Q: Which surface of the target does this antibody cover?

A: The target is the sulfur relay protein DsrH from Thalassotalea. The antibody Fv covers a patch of helices and loops where exposed hydrophobic side chains lie among polar groups. All structures and outcomes here come from computation and interface scoring, not from experiment.

Q: Here are the sequences, numbered sequentially along each chain rather than by an antibody scheme.

Target: MSTLHLIRGSALNNNFDHYQSLVSVDDDVILMDDGCYNVNILWLATLSTNRIFVVTEHMQARGLTVPEGVMEITAKQLPKQLFKHTNNITWT

Starting design: VH: QVQLVQSGAEVKKPGSSVKVSCKASGGTFSINVIGWVRQAPGQGLEWVGSVFPLFNRANYARKFQGRVTITADKSSNIAYMELTSLRFEDTAVYYCARNLLMSGYNENDDSYDNMAVWGQGTTVTVSS VL: QSALTQPPSASGSPGQSVTISCTGTYNPDVRLVSYSWYQQHAGKVPKLMIFEVKNRPSGVPDRFSGSKSGNTASLTVSGLQAEDEADYYCSSLDLNKREIVFGGGTKLTVL

Here is the predicted structure of the unmutated complex.
């Protein structure tokens, strides 16, 4: 059973201390909205999964570049990703 | 501007342990990875390990697994590297560095704080 | 052996261009991303020159450029100057092993 982790805010403005242990190897992580500011390949590599996505339009709106090893989805594709998993956790 | 200041030089005997500190000032500590890189005399750069301070979660080079512990203290903005069971070949300068590989950079946003910064280095000498 | 291979030395005359290569292993268990280049003058701390293959940090002259083709990243120093004489290290992240890797370094000599 896999979980989708939605990171919608920056770690600078939110307490994420307890979420890291909830990430398993089979999970997906999506950075979206201000969660895109967490895009740091060294930090992302500390997560248990390599299945890390960013929402392309949200990255472009913030002028952020997508590092190699991170996958892109469009905002149009986002609902399909939400329905792939039985559990969703939004980091707040 | 971000600065990393490391603890002073150490002289150690084989079999002992060393703990090097790296204090960050300026910038944001909790979300920027602190890596440890060493350089033996006349040799190249070698990654030892890194810690993400927010989660205090570390990754280590396989070569050091079991001998190294890297931690971060968010309340003091200090990262630590402890290397145990010291050998003569552990003689090196040990650097801490913030965001070794930089990623997600946008040169049009000067407020984006992911800059690579290196500490001054800490010489560890292992001798009998 | 490092997953990144560099020539041990390179040289050029002032005003010329020099290219230093960094070849990643073809081992399928290794997944290298985020190629970077560091400059180190003797007795000094390393300085980041290029990140994510081709991007220059603020303050790095545009005569330093990076590229990648297949498994090989390249650092090109154009308009070579005496102060470019240094050791140059490539670095990358192995996503599979969750390790940062450095190449063995290239000593650049300005003739």
């Amino acid at each position: 059973m896999s979980t989708l982790h939605l990171i919608r805010g920056s770690a600078l403005n939110n307490n994420f201390d307890h979420y890291q242990s909830l990430v398993s190897v089979d999970d997906d992580v999506i950075l979206m909205d201000d969660g895109c500011y967490n895009v740091n390949i060294l930090w992302l590599a500390t997560l248990s999964t390599n299945r890390i996505f960013v929402v392309t339009e949200h990255m472009q709106a913030r002028g952020l570049t997508v590092p190699e090893g991170v996958m892109e989805i469009t905002a149009k594709q986002l609902p399909k990703q939400l329905f792939k998993h039985t559990n969703n956790i939004t980091w707040t | 501007q971000v600065q990393l200041v490391q603890s002073g030089a150490e002289v150690k005997k084989p079999g002992s342990s060393v703990k090097v500190s790296c204090k960050a000032s300026g910038g944001t500590f909790s979300i920027n990875v602190i890596g440890w890189v060493r350089q033996a005399p006349g040799q190249g750069l070698e990654w030892v390990g890194s810690v993400f301070p927010l989660f205090n979660r570390a990754n280590y080079a396989r070569k050091f697994q079991g001998r190294v512990t890297i931690t971060a203290d968010k309340s003091s903005n200090i990262a630590y590297m402890e290397l145990t069971s010291l050998r003569f070949e552990d003689t090196a300068v040990y650097y801490c560095a913030r965001n070794l590989l930089m990623s997600g950079y946008n040169e049009n946003d000067d407020s984006y704080d992911n800059m690579a910064v290196w500490g001054q280095g800490t010489t560890v000498t292992v001798s009998s | 052996q490092s997953a990144l291979t560099q020539p041990p030395s390179a040289s050029g005359s002032p005003g010329q261009s020099v290219t230093i290569s960094c070849t990643g292993t073809y081992n399928p268990d290794v997944r290298l991303v985020s190629y970077s280049w560091y400059q180190q003058h003797a007795g000094k701390v390393p300085k980041l020159m290029i990140f994510e293959v081709k991007n220059r940090p603020s303050g790095v002259p545009d005569r330093f450029s990076g590229s990648k083709s297949g498994n090989t990243a390249s650092l090109t120093v154009s308009g070579l100057q005496a102060e470019d004489e240094a050791d140059y290290y490539c670095s990358s992240l192995d996503l599979n092993k969750r390790e940062i890797v450095f190449g063995g370094g290239t000593k650049l000599t300005v003739l």

What happens with serine in place of heavy-chain Gly104, leucine in place of heavy-chain Tyr105 and asparagine in place of light-chain Val33?

A: This variant is far inferior by the score. In the starting design, Gly104 grazes target Val39, Leu64 and Thr65, the Tyr105 backbone hydrogen-bonds to target Thr65, and Val33 rests against target Glu68. The variant has no reliable placement, so its contacts are unknown, though a side chain at 104 may crowd CDR-H3.

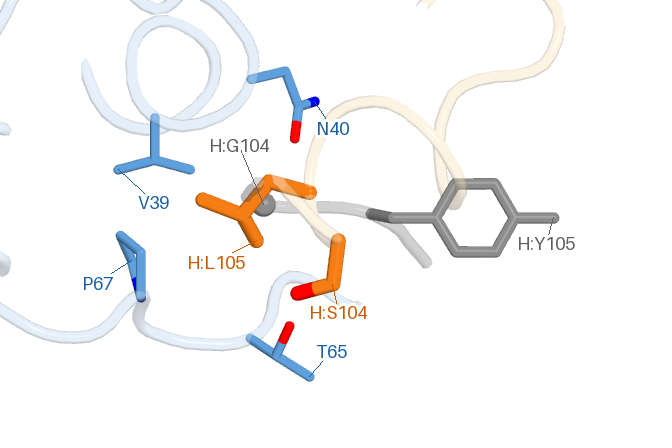
Serine and leucine in place of heavy-chain Gly104 and Tyr105 near target Val39 and Thr65, with old side chains gray, new ones orange and target residues blue. Here and below, any dashes link polar atoms that lie close in one sampled model; a bond that most other predictions lack is treated as absent in the text.

Q: And isoleucine in place of light-chain Leu32, with alanine in place of light-chain Ser34?

A: The pair is predicted to destabilize the complex greatly. Both original CDR-L1 residues brush target Glu68, and Ser34 also brushes target Ile41. Such faint contacts do not explain the loss, and the new pose is uncertain.

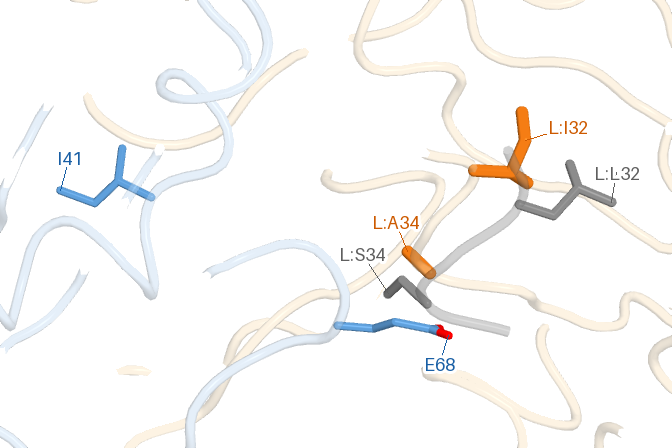
Isoleucine and alanine in place of light-chain Leu32 and Ser34, near target Ile41 and Glu68.

Q: What about leucine in place of both heavy-chain Ile31 and Asn32, plus glutamate in place of heavy-chain Asn106?

A: It is inferior by the score. Ile31 lies against target Ala11 and Leu12, Asn32 skims target Asn40, and Asn106 hydrogen-bonds to the backbone of target Gly63. Leucine and glutamate lack asparagine's side-chain donor, which may matter, but no dependable pose is available to show it.

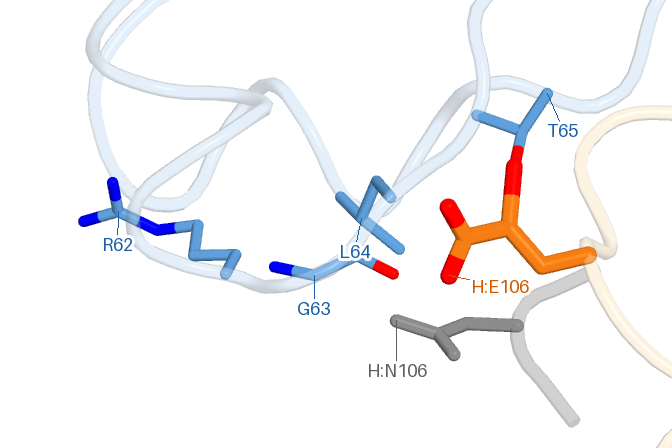
Glutamate in place of heavy-chain Asn106, near target Arg62, Gly63 and Leu64.

Q: Suppose the heavy chain has serine in place of Phe52, glutamine in place of Phe55 and tyrosine in place of Ser103.

A: Strong destabilization is predicted. Both CDR-H2 phenylalanines meet target Trp43, with Phe55 also covering target Phe16, Asp17 and Gln20, while Ser103 hydrogen-bonds to the backbone of target Ile41. The variant cannot be placed with confidence. Plausibly it gives up aromatic packing while forcing a ring into a tight site.

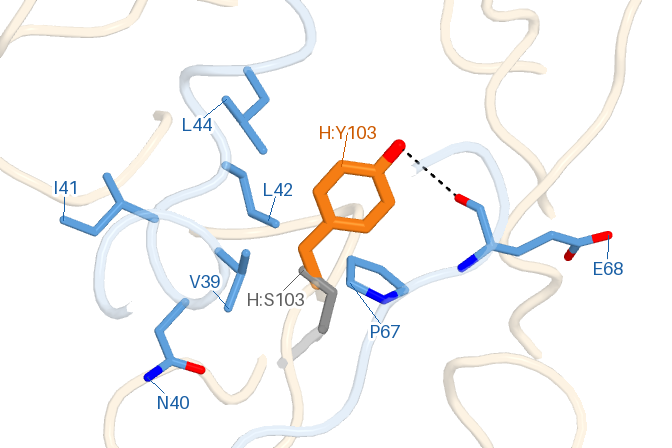
Tyrosine in place of heavy-chain Ser103, near target Asn40, Ile41 and Pro67.

Q: How does the heavy chain fare with leucine in place of Arg57, methionine in place of Ser103 and leucine in place of Gly104?

A: By the score, it is inferior, so the starting sequence remains the working design. Arg57 hydrogen-bonds to target Ser48 and the backbone of target Thr46. Greasy side chains cannot supply those bonds or the side-chain bond of a serine, and they add bulk to CDR-H3. Where they settle is unclear.

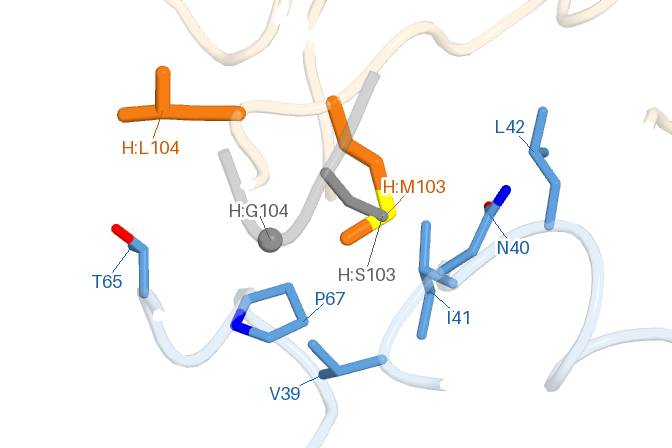
Methionine and leucine in place of heavy-chain Ser103 and Gly104, near target Val39, Ile41 and Thr65.

Q: What follows from aspartate in place of heavy-chain Ser30, proline in place of heavy-chain Asn59 and lysine in place of heavy-chain Glu107?

A: This variant is far superior by the score and becomes the working design. Asn59 only grazes target Ala45 and Thr46, whereas proline sits against target Leu42 and Thr46, a likely fit for its nonpolar ring. Lys107 reaches target Gly63 and Asp30 brushes target Leu12, where their predecessors have no steady contact.

Elsewhere in the heavy chain, Phe52 gains target Asn40 and Leu42, and Leu54 takes over target Leu12 from Thr28, while Val33 leaves target Leu42 and Trp43. No one change can be credited.

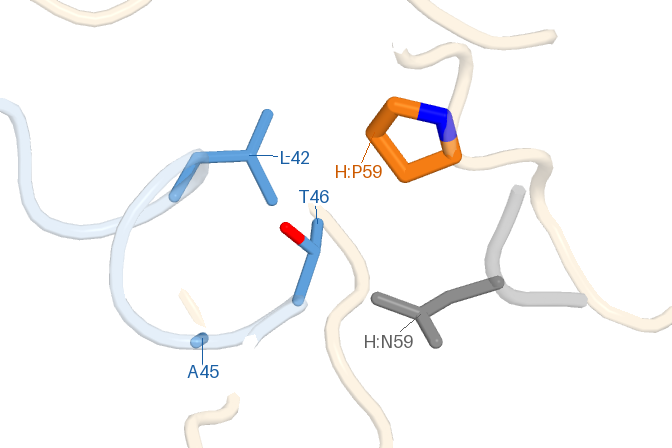
Proline in place of heavy-chain Asn59, near target Leu42, Ala45 and Thr46.

Q: In the light chain, what about aspartate in place of Pro28, threonine in place of Tyr35 and tyrosine in place of Asn55?

A: They are predicted to stabilize the complex, and all are carried forward. Positions 28 and 35 make no steady contact before or after, while the longer Tyr55 just reaches target Thr65. Light-chain Glu52 regains contact with target Pro67, and light-chain Arg98 its hydrogen bond to target Asn50, so the benefit may be indirect.

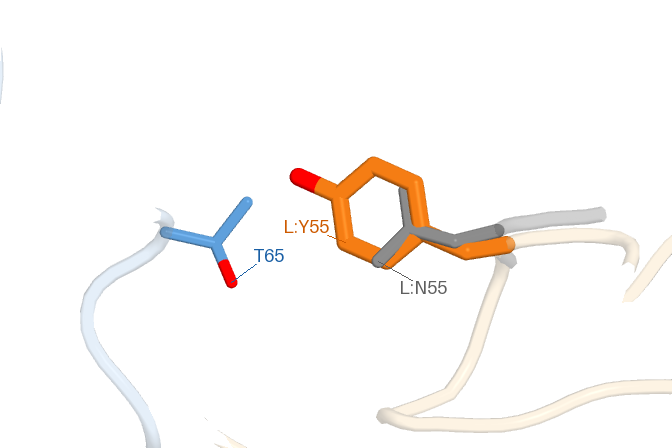
Tyrosine in place of light-chain Asn55, near target Thr65.

Q: And methionine in place of both heavy-chain Leu101 and light-chain Leu93, with arginine in place of heavy-chain Asn108?

A: The score puts this far below the working design. Both leucines press against target Ile41 and Leu42. Met101 keeps only a faint touch on Leu42, and Met93 trades Ile41 for target Ala45. Position 108 still skims target Arg62 and Gly63, but heavy-chain Ser103, Asn106 and Lys107 lose packing. Branched leucine seems to fit this hydrophobic pair better than flexible methionine.

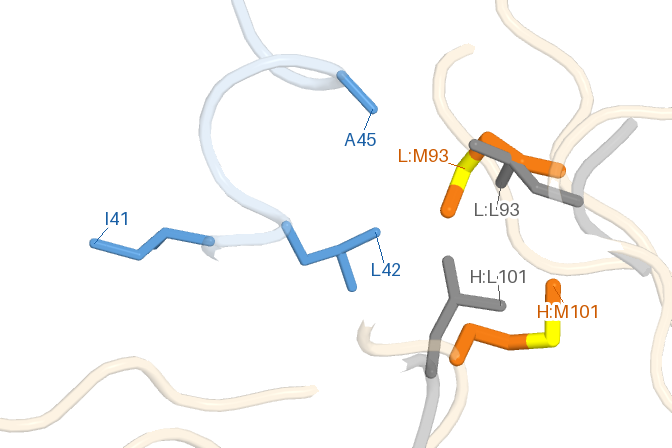
Methionine in place of light-chain Leu93 and heavy-chain Leu101, near target Ile41, Leu42 and Ala45.

Q: What does leucine in place of heavy-chain Phe55 do, alongside methionine in place of light-chain Glu52?

A: It is predicted to destabilize the complex severely. Phe55 now spans target Ala11, Gln20, Asn38 and Trp43, and Glu52 adjoins target Pro67. The new contacts cannot be resolved, but leucine, like glutamine earlier, may lack the broad face that this site calls for.

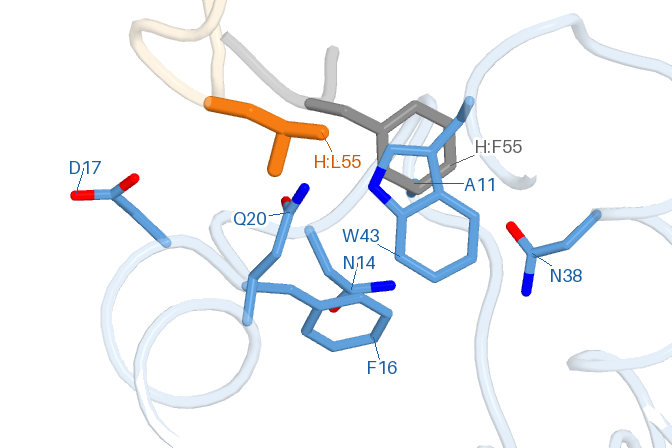
Leucine in place of heavy-chain Phe55, near target Ala11, Gln20, Asn38 and Trp43.

Q: How about arginine in place of heavy-chain Lys107 and tyrosine in place of light-chain Val33?

A: That variant is markedly inferior by the score. Lys107 shares a backbone hydrogen bond with target Gly63 and lies along target Thr65, while Val33 meets target Glu68. Arginine keeps the charge, so bulk at either position is a possible cause, although the pose is too uncertain to tell.

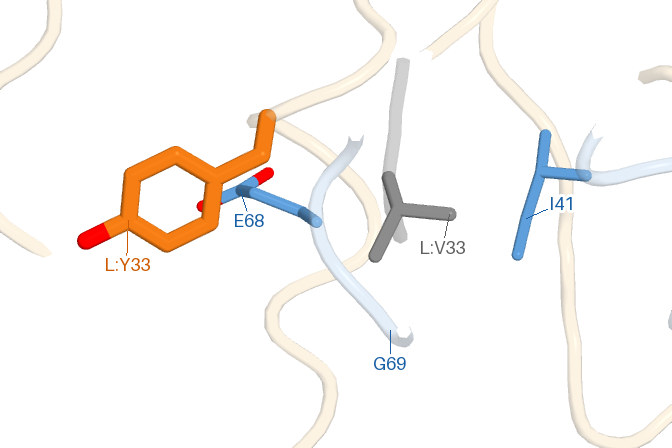
Tyrosine in place of light-chain Val33 near target Ile41 and Glu68, with the variant overlaid on the earlier design's pose.

Q: What comes of leucine in place of heavy-chain Ile31 and alanine in place of heavy-chain Val33?

A: The variant is superior by the score and becomes the working design. Going in, neither position has steady contact with the target. Ala33 still has none, but Leu31 nestles against target Ala11, Leu12 and Tyr37, perhaps because its branch point lies farther out. The same leucine appears in an earlier inferior variant, so its value may depend on the accompanying changes.

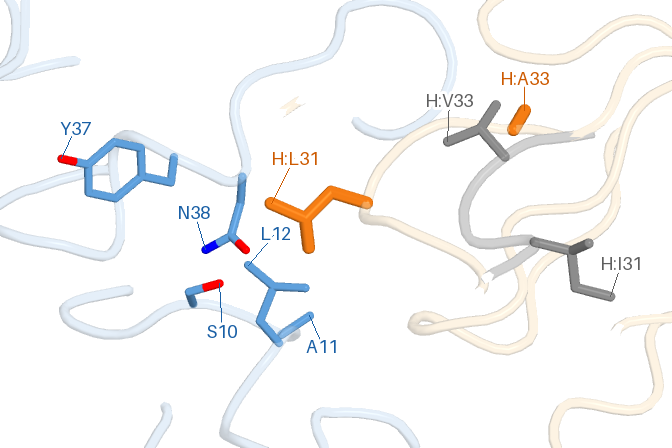
Leucine and alanine in place of heavy-chain Ile31 and Val33 near target Ala11, Leu12 and Tyr37, with the old binder overlaid on the new pose.

Q: Consider asparagine in place of heavy-chain Leu31, alanine in place of heavy-chain Gly104 and asparagine in place of light-chain Tyr55.

A: A large destabilization is predicted. The variant puts a polar amide where Leu31 covers its nonpolar patch, removes the ring now resting on target Thr65, and adds a methyl where Gly104 passes close to the target. Any of these could contribute, and no trustworthy pose separates them.

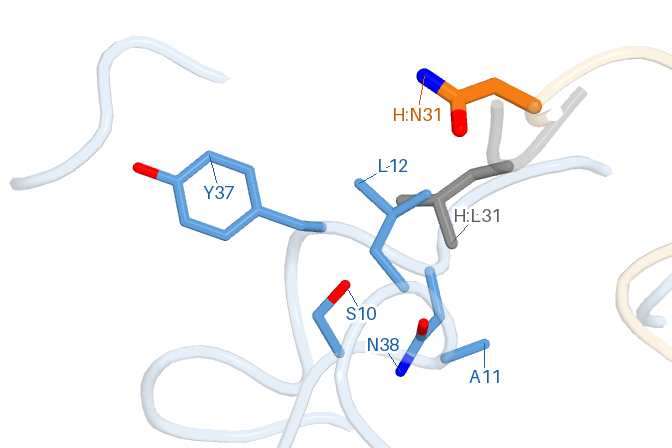
Asparagine in place of heavy-chain Leu31, near target Ala11, Leu12 and Tyr37.

Q: And arginine in place of heavy-chain Pro59, with leucine in place of heavy-chain Asn108?

A: By the score, this is much inferior. Pro59 fits against target Leu42 and Thr46, while Asn108 is only marginally in touch with target Arg62 and Gly63. A long, charged arginine probably suits the proline's site poorly, though the variant's placement is in doubt.

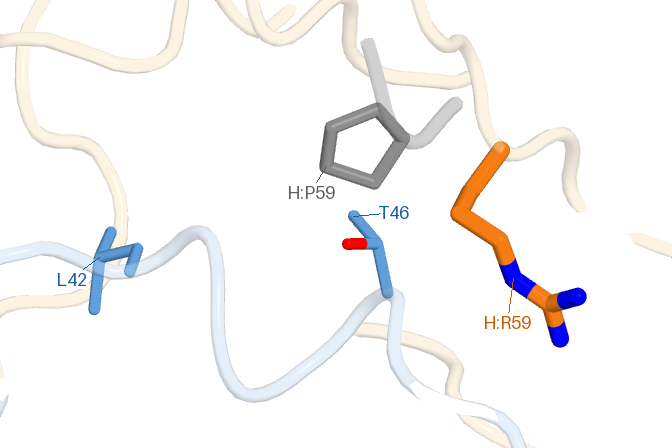
Arginine in place of heavy-chain Pro59, near target Leu42 and Thr46.

Q: What about asparagine in place of heavy-chain Ser103 and isoleucine in place of light-chain Leu95?

A: These are predicted to destabilize the complex substantially. Asn103 touches target Ile41 and Pro67 but lacks serine's hydrogen bond to the Ile41 backbone. Ile95 loses leucine's contact with Ile41, although light-chain Ser34 gains one, and heavy-chain Arg57 drops a hydrogen bond to target Thr46. Exact shape appears to matter around target Ile41.

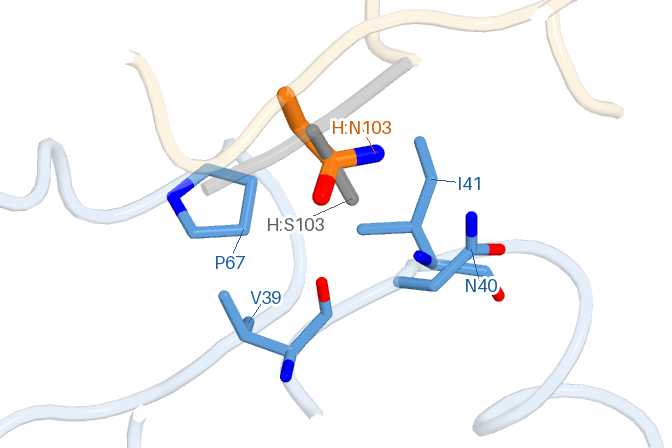
Asparagine in place of heavy-chain Ser103, near target Asn40, Ile41 and Pro67.

Q: What happens with threonine in place of heavy-chain Arg57 and asparagine in place of heavy-chain Lys107?

A: The score is essentially unchanged, and the working design stays. Arg57 hydrogen-bonds to target Thr46 and lies against target Gln20, whereas threonine merely brushes these and target Trp43. Asn107 only skims target Gly63, losing the backbone bond. Heavy-chain Phe55 and Leu101 and light-chain Arg98 also shed contacts. The contacts do not explain why this costs so little.

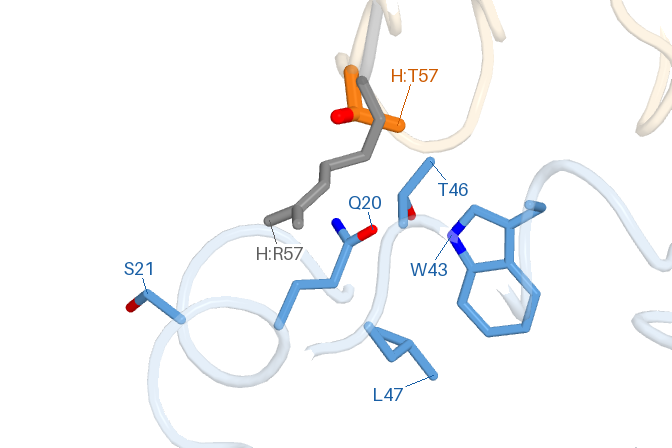
Threonine in place of heavy-chain Arg57, near target Gln20, Trp43 and Thr46.

Q: And phenylalanine in place of heavy-chain Arg57, isoleucine in place of heavy-chain Pro59 and asparagine in place of light-chain Tyr55?

A: This combination is far inferior by the score. Phe57 leans on target Thr46 without hydrogen bonds, Ile59 only grazes target Leu42 and Thr46, and Asn55 falls short of target Thr65. Heavy-chain Phe52, Phe55 and Leu101 lose packing too. Since the threonine variant tolerates losing arginine's bonds, the ring's bulk or the other changes are likelier causes.

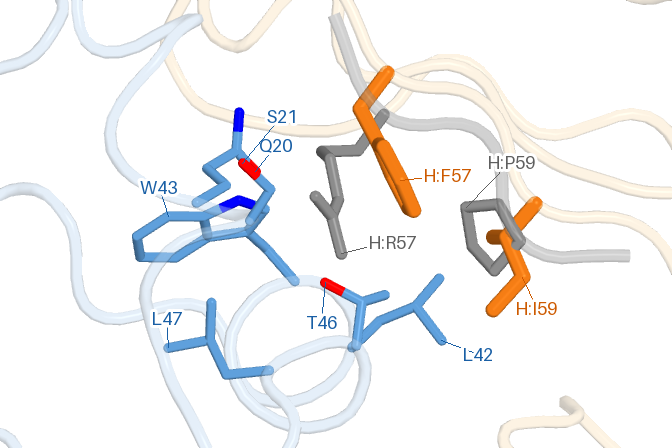
Phenylalanine and isoleucine in place of heavy-chain Arg57 and Pro59, near target Gln20, Leu42 and Thr46.

Q: What of histidine in place of heavy-chain Ser103, serine in place of heavy-chain Asn108 and lysine in place of light-chain Glu52?

A: The prediction is a heavily destabilized complex. Ser103 is tucked between the Ile41 backbone and Pro67 of the target, where histidine may be too large. Lysine reverses the charge beside that proline, and Asn108 has little contact to lose. No clear pose emerges to distinguish these effects.

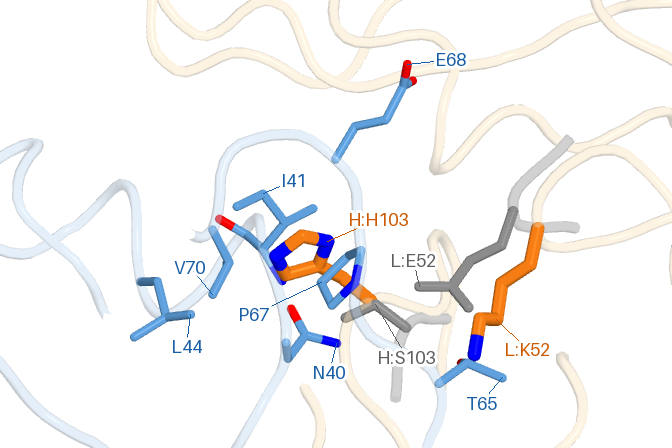
Histidine in place of heavy-chain Ser103 and lysine in place of light-chain Glu52 near target Ile41 and Pro67, with the variant overlaid on the earlier design's pose.

Q: Which design is best overall?

A: It is the working design with heavy-chain Asp30, Leu31, Ala33, Pro59 and Lys107 and light-chain Asp28, Thr35 and Tyr55. It is far superior to the start by the score, and its interface is predicted with confidence.

Final design: VH: QVQLVQSGAEVKKPGSSVKVSCKASGGTFDLNAIGWVRQAPGQGLEWVGSVFPLFNRAPYARKFQGRVTITADKSSNIAYMELTSLRFEDTAVYYCARNLLMSGYNKNDDSYDNMAVWGQGTTVTVSS VL: QSALTQPPSASGSPGQSVTISCTGTYNDDVRLVSTSWYQQHAGKVPKLMIFEVKYRPSGVPDRFSGSKSGNTASLTVSGLQAEDEADYYCSSLDLNKREIVFGGGTKLTVL

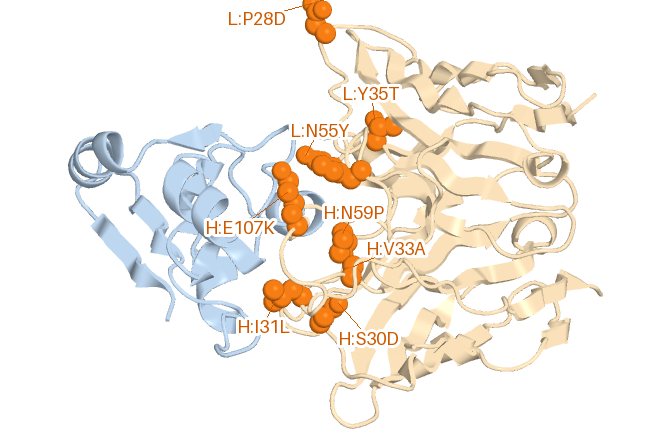
The whole final complex, with the target pale blue, the binder pale orange and side chains that differ from the start as orange spheres.

Q: What does this target want from a binder?

A: The predictions favor close nonpolar packing around target Ile41, Leu42 and Trp43, supplied by heavy-chain Phe52, Phe55, Pro59 and Leu101 and light-chain Leu93, Leu95 and Ile100. They also favor leucine at heavy-chain 31, against target Ala11, Leu12 and Tyr37, and tyrosine at light-chain 55, against target Thr65.

In CDR-H3, they favor a small serine at 103 to hydrogen-bond with the target backbone and glycine at 104, with the backbone of Tyr105 and Lys107 pairing with target Thr65 and Gly63. At the rim, light-chain Arg98 hydrogen-bonds to the target and light-chain Lys68 forms a salt bridge with target Glu68, while heavy-chain Arg57 and Lys107 can give way together to smaller polar residues.

The predictions argue against enlarging heavy-chain 103 or 104, removing the CDR-H2 aromatic rings or the proline, and swapping the interface leucines even for similar residues. Because every variant combines changes, these are patterns across variants rather than isolated effects.